The target is translation initiation factor 1A from unclassified Theionarchaea.

Target sequence: MRILAKNRTESDQIGRIRFPKGREVIGRVVQMMGYGKMTVKCTDGKIRLCRIPGRFRNRLWIRVNDMVLVKPWELAEDEKGDIIYRYTRAQSHWLERKKKIRL

Starting minibinder sequence: MIIKLDFKNLTPDDVDEFLSALAFMSDEEAEESLKNLKKYSDKEVEKKFIEVLKNMPGYDPNDPQLKMFIKFILKLIKKIRKKQ

All structures and binding effects here come from computation, not measurement.

## Variant 1

Problem: Does the binder's D16Q/Q65Y variant show enhanced predicted affinity over the starting sequence?

Solution: No, greatly diminished. Asp16 in helix 1 normally forms a salt bridge with the target's Arg86, which neutral glutamine cannot keep. Gln65 in helix 4 rests against the target's Trp61, where tyrosine adds bulk. No reliable bound structure emerges, so either mutation could be responsible.

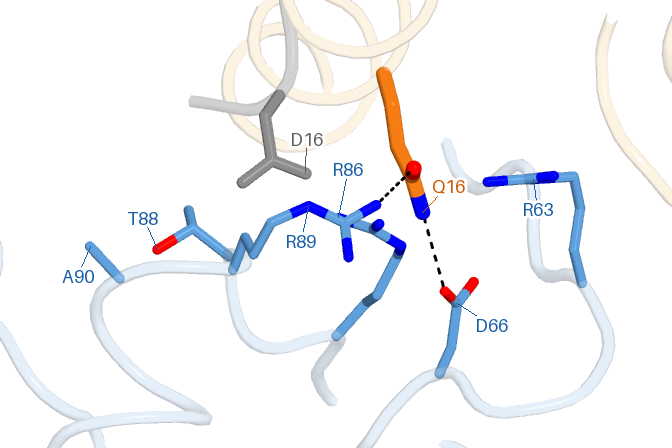
D16Q near the target's Arg86, Thr88 and Arg89, with the old side chain gray, the new one orange and target residues blue. Only one of the repeated predictions is pictured each time, with dashes for its possible hydrogen bonds; the text goes by what most predictions agree on, which may be fewer bonds.

## Variant 2

Problem: Summarise the predicted binding consequence of L19N/F69L.

Solution: Enhanced binding. In helix 1, Leu19 packs against the target's Trp61 and Arg86. Asn19 keeps the tryptophan contact and adds a hydrogen bond to its backbone, a plausible source of the gain. In helix 4, position 69 moves from the target's Trp61 to its Arg59. This variant becomes the parent sequence.

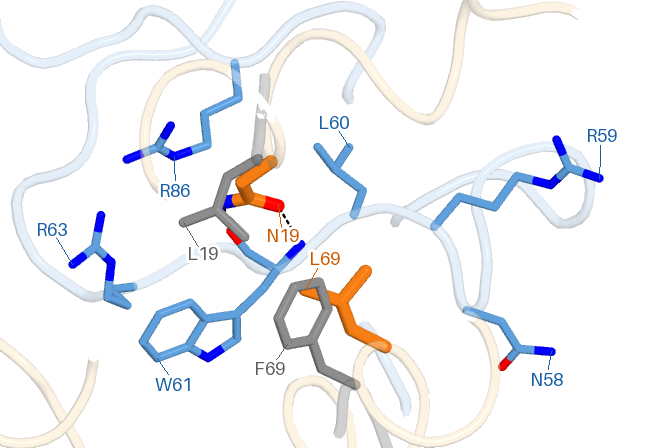
L19N/F69L beside the target's Arg59, Trp61 and Arg86.

## Variant 3

Problem: Is Q65G/L69F predicted to weaken or strengthen binding?

Solution: It strengthens it. Gly65 gives up glutamine's packing on the target's Ile52 and Trp61 and its hydrogen bond to the Ile62 backbone. The restored Phe69 returns to Trp61, and contact between these aromatic rings may outweigh the losses. Both mutations carry forward.

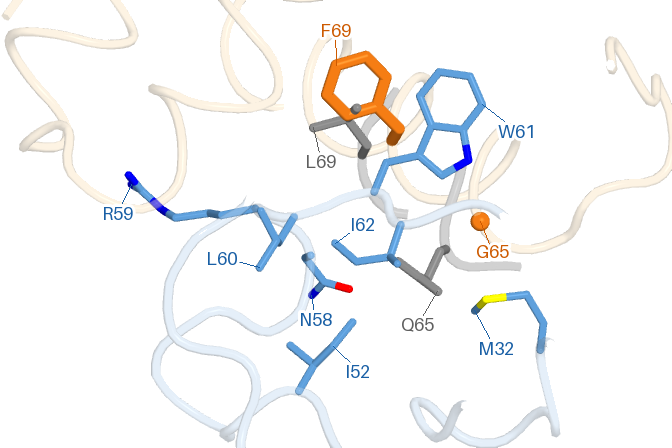
Q65G/L69F with the target's Ile52, Trp61 and Ile62.

## Variant 4

Problem: Would E17Y/F72Y hurt the binder's modelled grip?

Solution: Yes, severely. Glu17 in helix 1 pairs with the target's Arg16, whereas uncharged Tyr17 lies against Thr88. In helix 4, Tyr72 gains a hydrogen bond to the target's Arg59 but loses phenylalanine's contact with Asn58. The binder shifts, perhaps for want of the salt bridge.

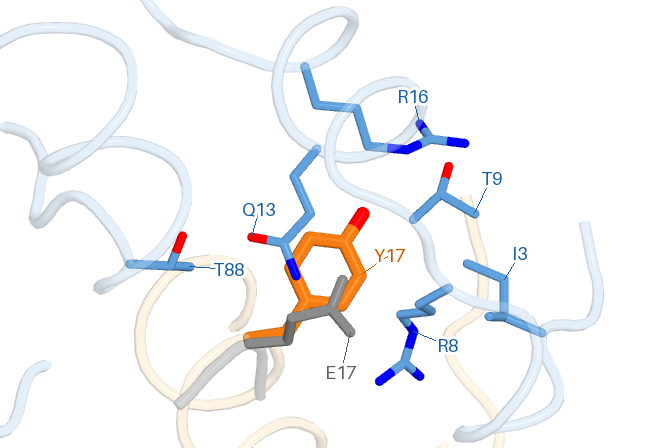
E17Y near the target's Gln13, Arg16 and Thr88.

## Variant 5

Problem: Indicate whether A23T/L66A raises, lowers or preserves predicted binding.

Solution: It roughly preserves it. In helix 1, Ala23 touches the target's Phe56, and the larger threonine also reaches Leu60 and Tyr85. In helix 4, Ala66 still meets the target's Trp61, as leucine does. The binder's Phe24 loses Phe56, so gains and losses may cancel. The parent sequence stays.

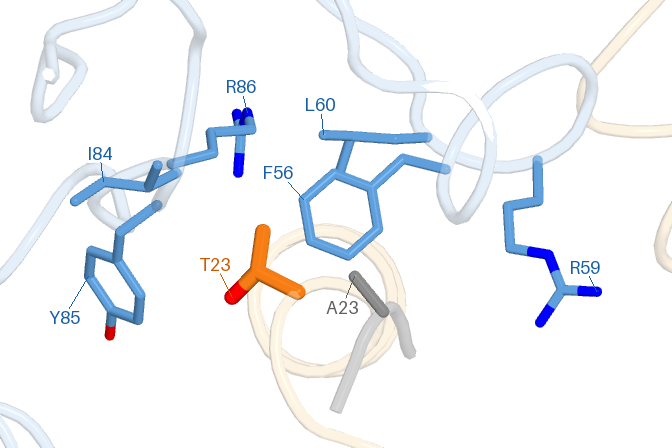
A23T among the target's Phe56, Leu60 and Tyr85.

## Variant 6

Problem: Does L22S/D27E/F69I enhance predicted binding?

Solution: No, it sharply reduces it. In helix 1, Ser22 trades leucine's packing on the target's Arg59 for a hydrogen bond to its backbone. In helix 2, Glu27 loses aspartate's salt bridge to that arginine despite having the same charge. Ile69 still touches the target's Trp61. A looser hold on Arg59 is a likely cause.

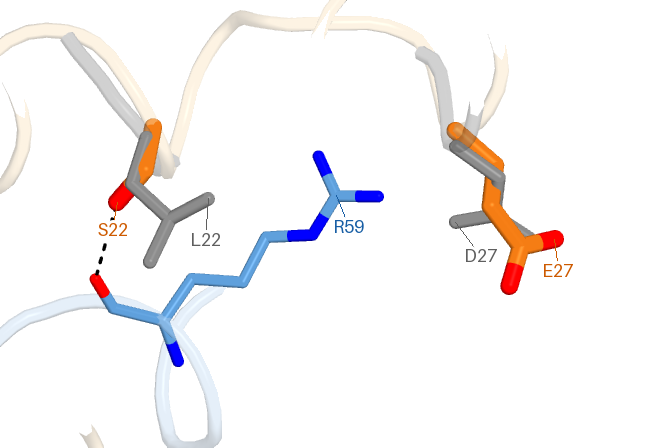
L22S/D27E around the target's Arg59.

## Variant 7

Problem: Does A23T/G58N/L66A show enhanced predicted affinity over the parent sequence?

Solution: Yes, enhanced. Thr23 extends alanine's contact with the target's Phe56 to Leu60, Ile84 and Tyr85, and Ala66 stays against Trp61. Only the loop mutation G58N separates this from variant 5, so it appears to tip the balance. Asn58 merely grazes the target's Arg63, and its contacts do not explain the gain. All three mutations carry forward.

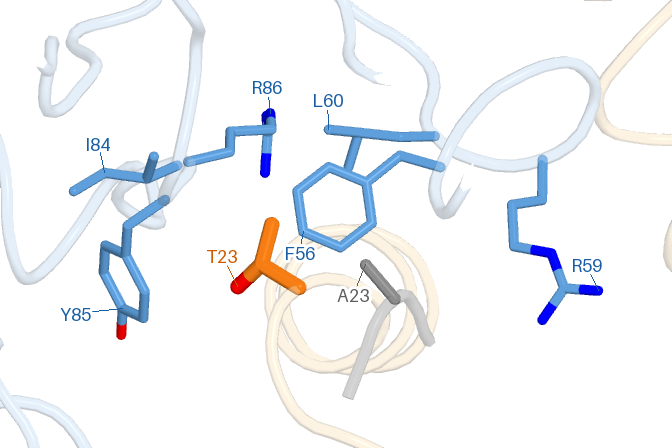
A23T with the target's Phe56, Leu60, Ile84 and Tyr85.

## Variant 8

Problem: Summarise the expected binding consequence of N19D/D27R/D63I.

Solution: Greatly reduced binding, with no dependable model of the complex. Asp19 puts a charge beside the target's Trp61, and Ile63 removes the loop aspartate that hydrogen-bonds to that residue. Arg27 replaces the partner of the target's Arg59 with a like charge. Any of these could do harm.

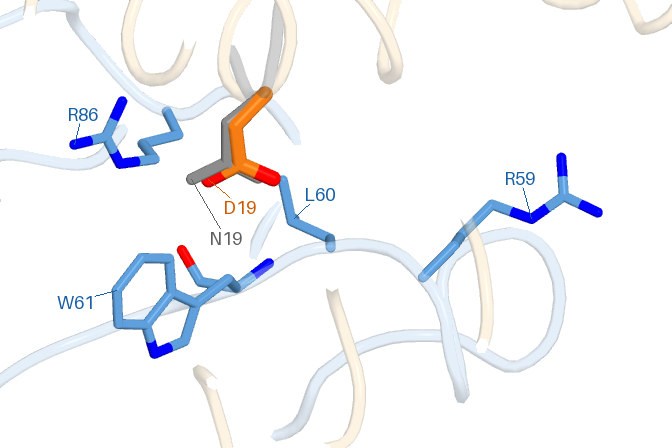
N19D laid onto the parent sequence's pose, near the target's Arg59, Trp61 and Arg86.

## Variant 9

Problem: Does L53G/F69K weaken or strengthen computed binding?

Solution: It weakens it greatly, and the binder's placement becomes uncertain. Leu53 in helix 3 and Phe69 both enclose the target's Trp61. Glycine removes one hydrophobic side chain and lysine replaces the other with a charged one, probably spoiling the pocket.

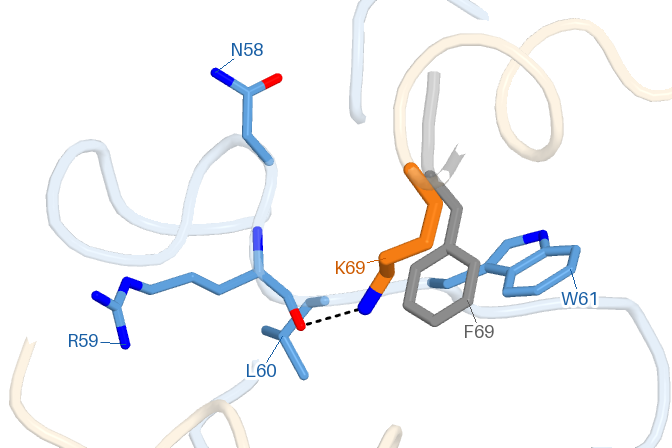
F69K near the target's Arg59 and Trp61.

## Variant 10

Problem: Would D16F/F24Y hurt the binder's predicted grip?

Solution: Yes, badly. Phe16 lies against the target's Arg63 and Arg86 but lacks aspartate's salt bridge to Arg86 and hydrogen bond to the Arg89 backbone. Tyr24 in helix 1 keeps phenylalanine's contact with the target's Tyr85, making position 16 the likelier cause.

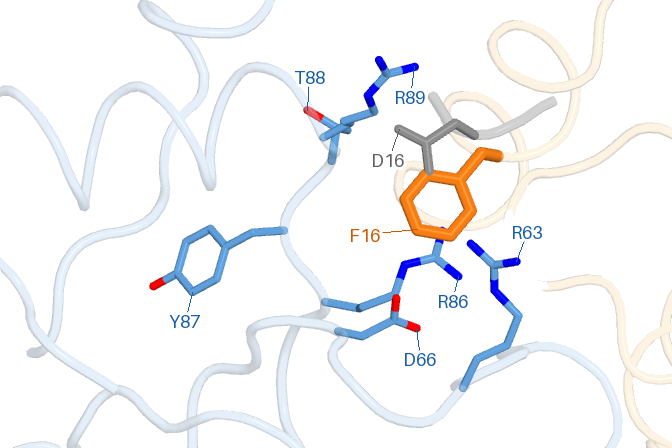
D16F among the target's Arg63, Arg86 and Arg89.

## Variant 11

Problem: Indicate whether N58D/F72D raises, lowers or preserves modelled binding.

Solution: It lowers it substantially. Asp58 gains a salt bridge to the target's Arg89, but Asp72 loses phenylalanine's packing on Arg59. This suggests that the arginine wants a broad nonpolar surface here more than another acid.

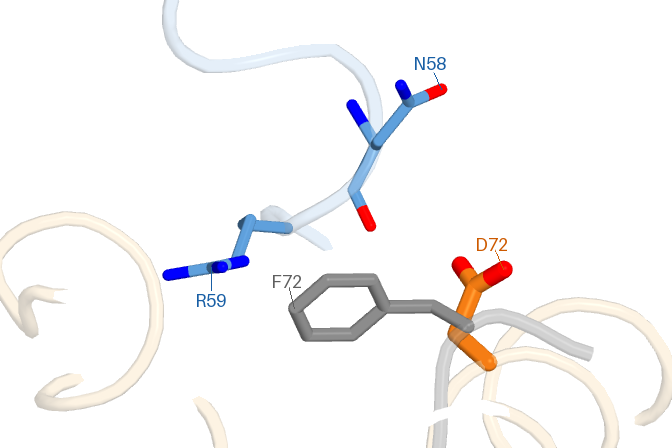
F72D beside the target's Asn58 and Arg59.

## Variant 12

Problem: Is D63S/G65Q/M68F expected to enhance binding?

Solution: No, it markedly reduces it. Ser63 loses aspartate's hydrogen bond to the target's Trp61, although Gln65 regains packing there. In helix 4, Met68 lies against the target's Asn58 and Arg59, while the more rigid Phe68 finds no lasting contact. Both losses may contribute.

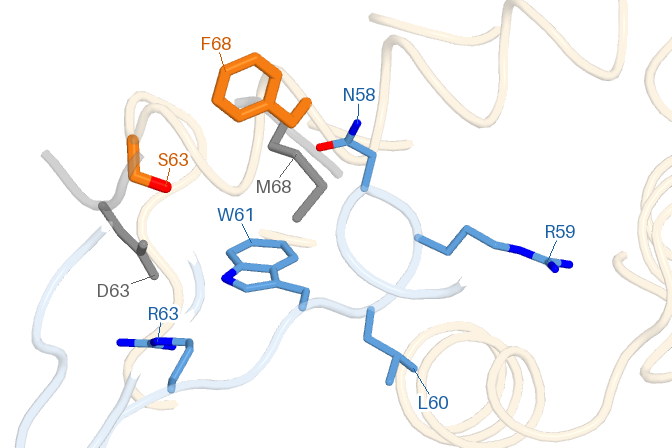
M68F/D63S near the target's Asn58, Arg59 and Trp61.

## Variant 13

Problem: Does D16W/E17D/N58W show enhanced predicted affinity over the parent sequence?

Solution: No, greatly diminished. Trp16 spreads over the target's Trp61, Ile62 and Arg63 but forfeits the Arg86 salt bridge. The shorter Asp17 pairs with the target's Arg89 instead of Arg16, and Trp58 reaches its Trp61. The binder shifts, and the new contacts apparently fail to replace the original charge pairs.

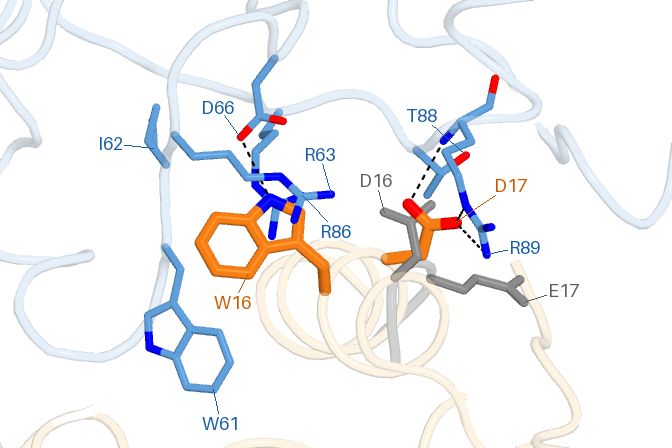
D16W/E17D with the target's Trp61, Arg63, Arg86 and Arg89.

## Variant 14

Problem: Summarise the computed binding consequence of N19L/L22A.

Solution: Much reduced binding. Leu19 packs on the target's Trp61 and Arg86 but cannot make asparagine's hydrogen bond. Ala22 only brushes the target's Arg59, where leucine covers both Arg59 and Leu60. The result fits variants 2 and 6, though neither position is tested alone.

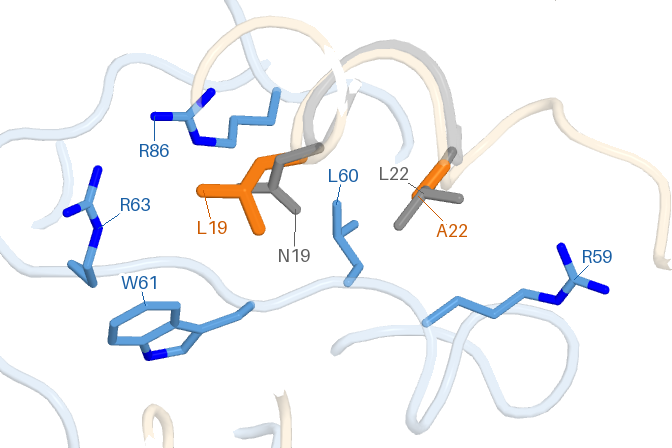
N19L/L22A beside the target's Arg59, Leu60 and Trp61.

## Variant 15

Problem: Does S20F/N58G/M68R weaken or strengthen predicted binding?

Solution: It weakens it greatly. Ser20 in helix 1 hydrogen-bonds to the target's Arg86 and Thr88. Bulky Phe20 instead packs on Gln13, Tyr85, Thr88 and Gln91, and the binder shifts. Arg68 brings a like charge near the target's Arg57, and Gly58 undoes an apparently helpful mutation. All three may contribute.

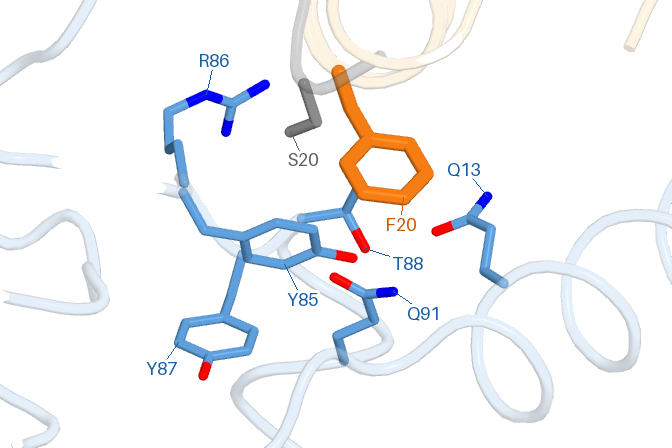
S20F among the target's Gln13, Tyr85, Arg86 and Thr88.

## Variant 16

Problem: Would F24H/L53M hurt the binder's modelled grip?

Solution: No, binding should hold about steady. Met53 remains hydrophobic and meets the target's Trp61, as leucine does. His24 keeps little of phenylalanine's contact with the target's Tyr85, suggesting that this contact is secondary. The parent sequence stays.

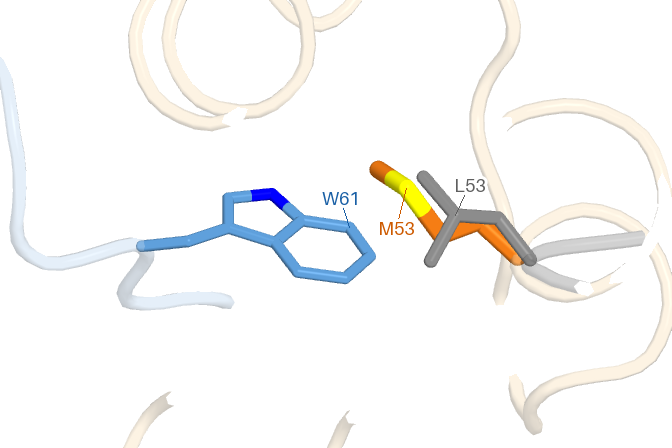
L53M beside the target's Trp61.

## What the target wants

The best design is variant 7, which carries L19N/A23T/G58N/Q65G/L66A and is predicted to bind far better than the starting sequence.

Final sequence: MIIKLDFKNLTPDDVDEFNSALTFMSDEEAEESLKNLKKYSDKEVEKKFIEVLKNMPNYDPNDPGAKMFIKFILKLIKKIRKKQ

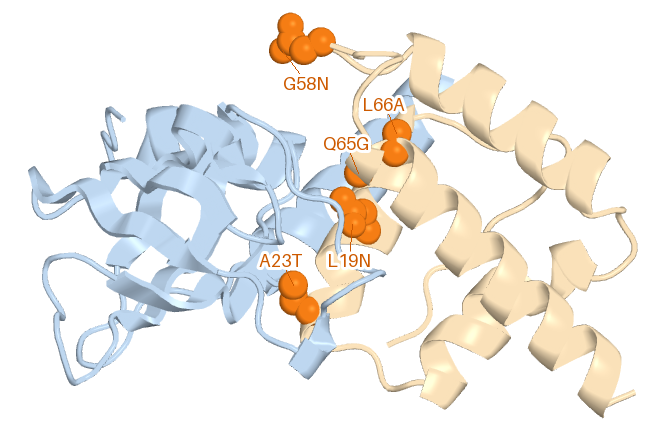
The final complex, with the target pale blue, the binder pale orange and side chains that differ from the start as orange spheres.

The predictions favor a largely hydrophobic pocket for the target's Trp61, formed by leucine or methionine at binder position 53, Met56, Ala66 and Phe69. Asn19 and Asp63 add hydrogen bonds, and position 65 can be as small as glycine.

They also favor acids placed against particular target arginines: Asp16 with Arg86, Glu17 with Arg16 and Asp27 with Arg59. The binder's Leu22, Met68 and Phe72 give Arg59 nonpolar cover. Small, polar Ser20 suits the target's Arg86 and Thr88, and Thr23 fits among its Phe56, Leu60, Ile84 and Tyr85. Asparagine is preferred at binder position 58, for unclear reasons.

Because the mutations come in groups, individual blame is uncertain. The predictions nonetheless argue against losing the Asp16 charge, placing aromatic rings at positions 16, 17 or 20, shrinking Leu22, putting charges into the Trp61 pocket, or bringing positive side chains near the target's arginines.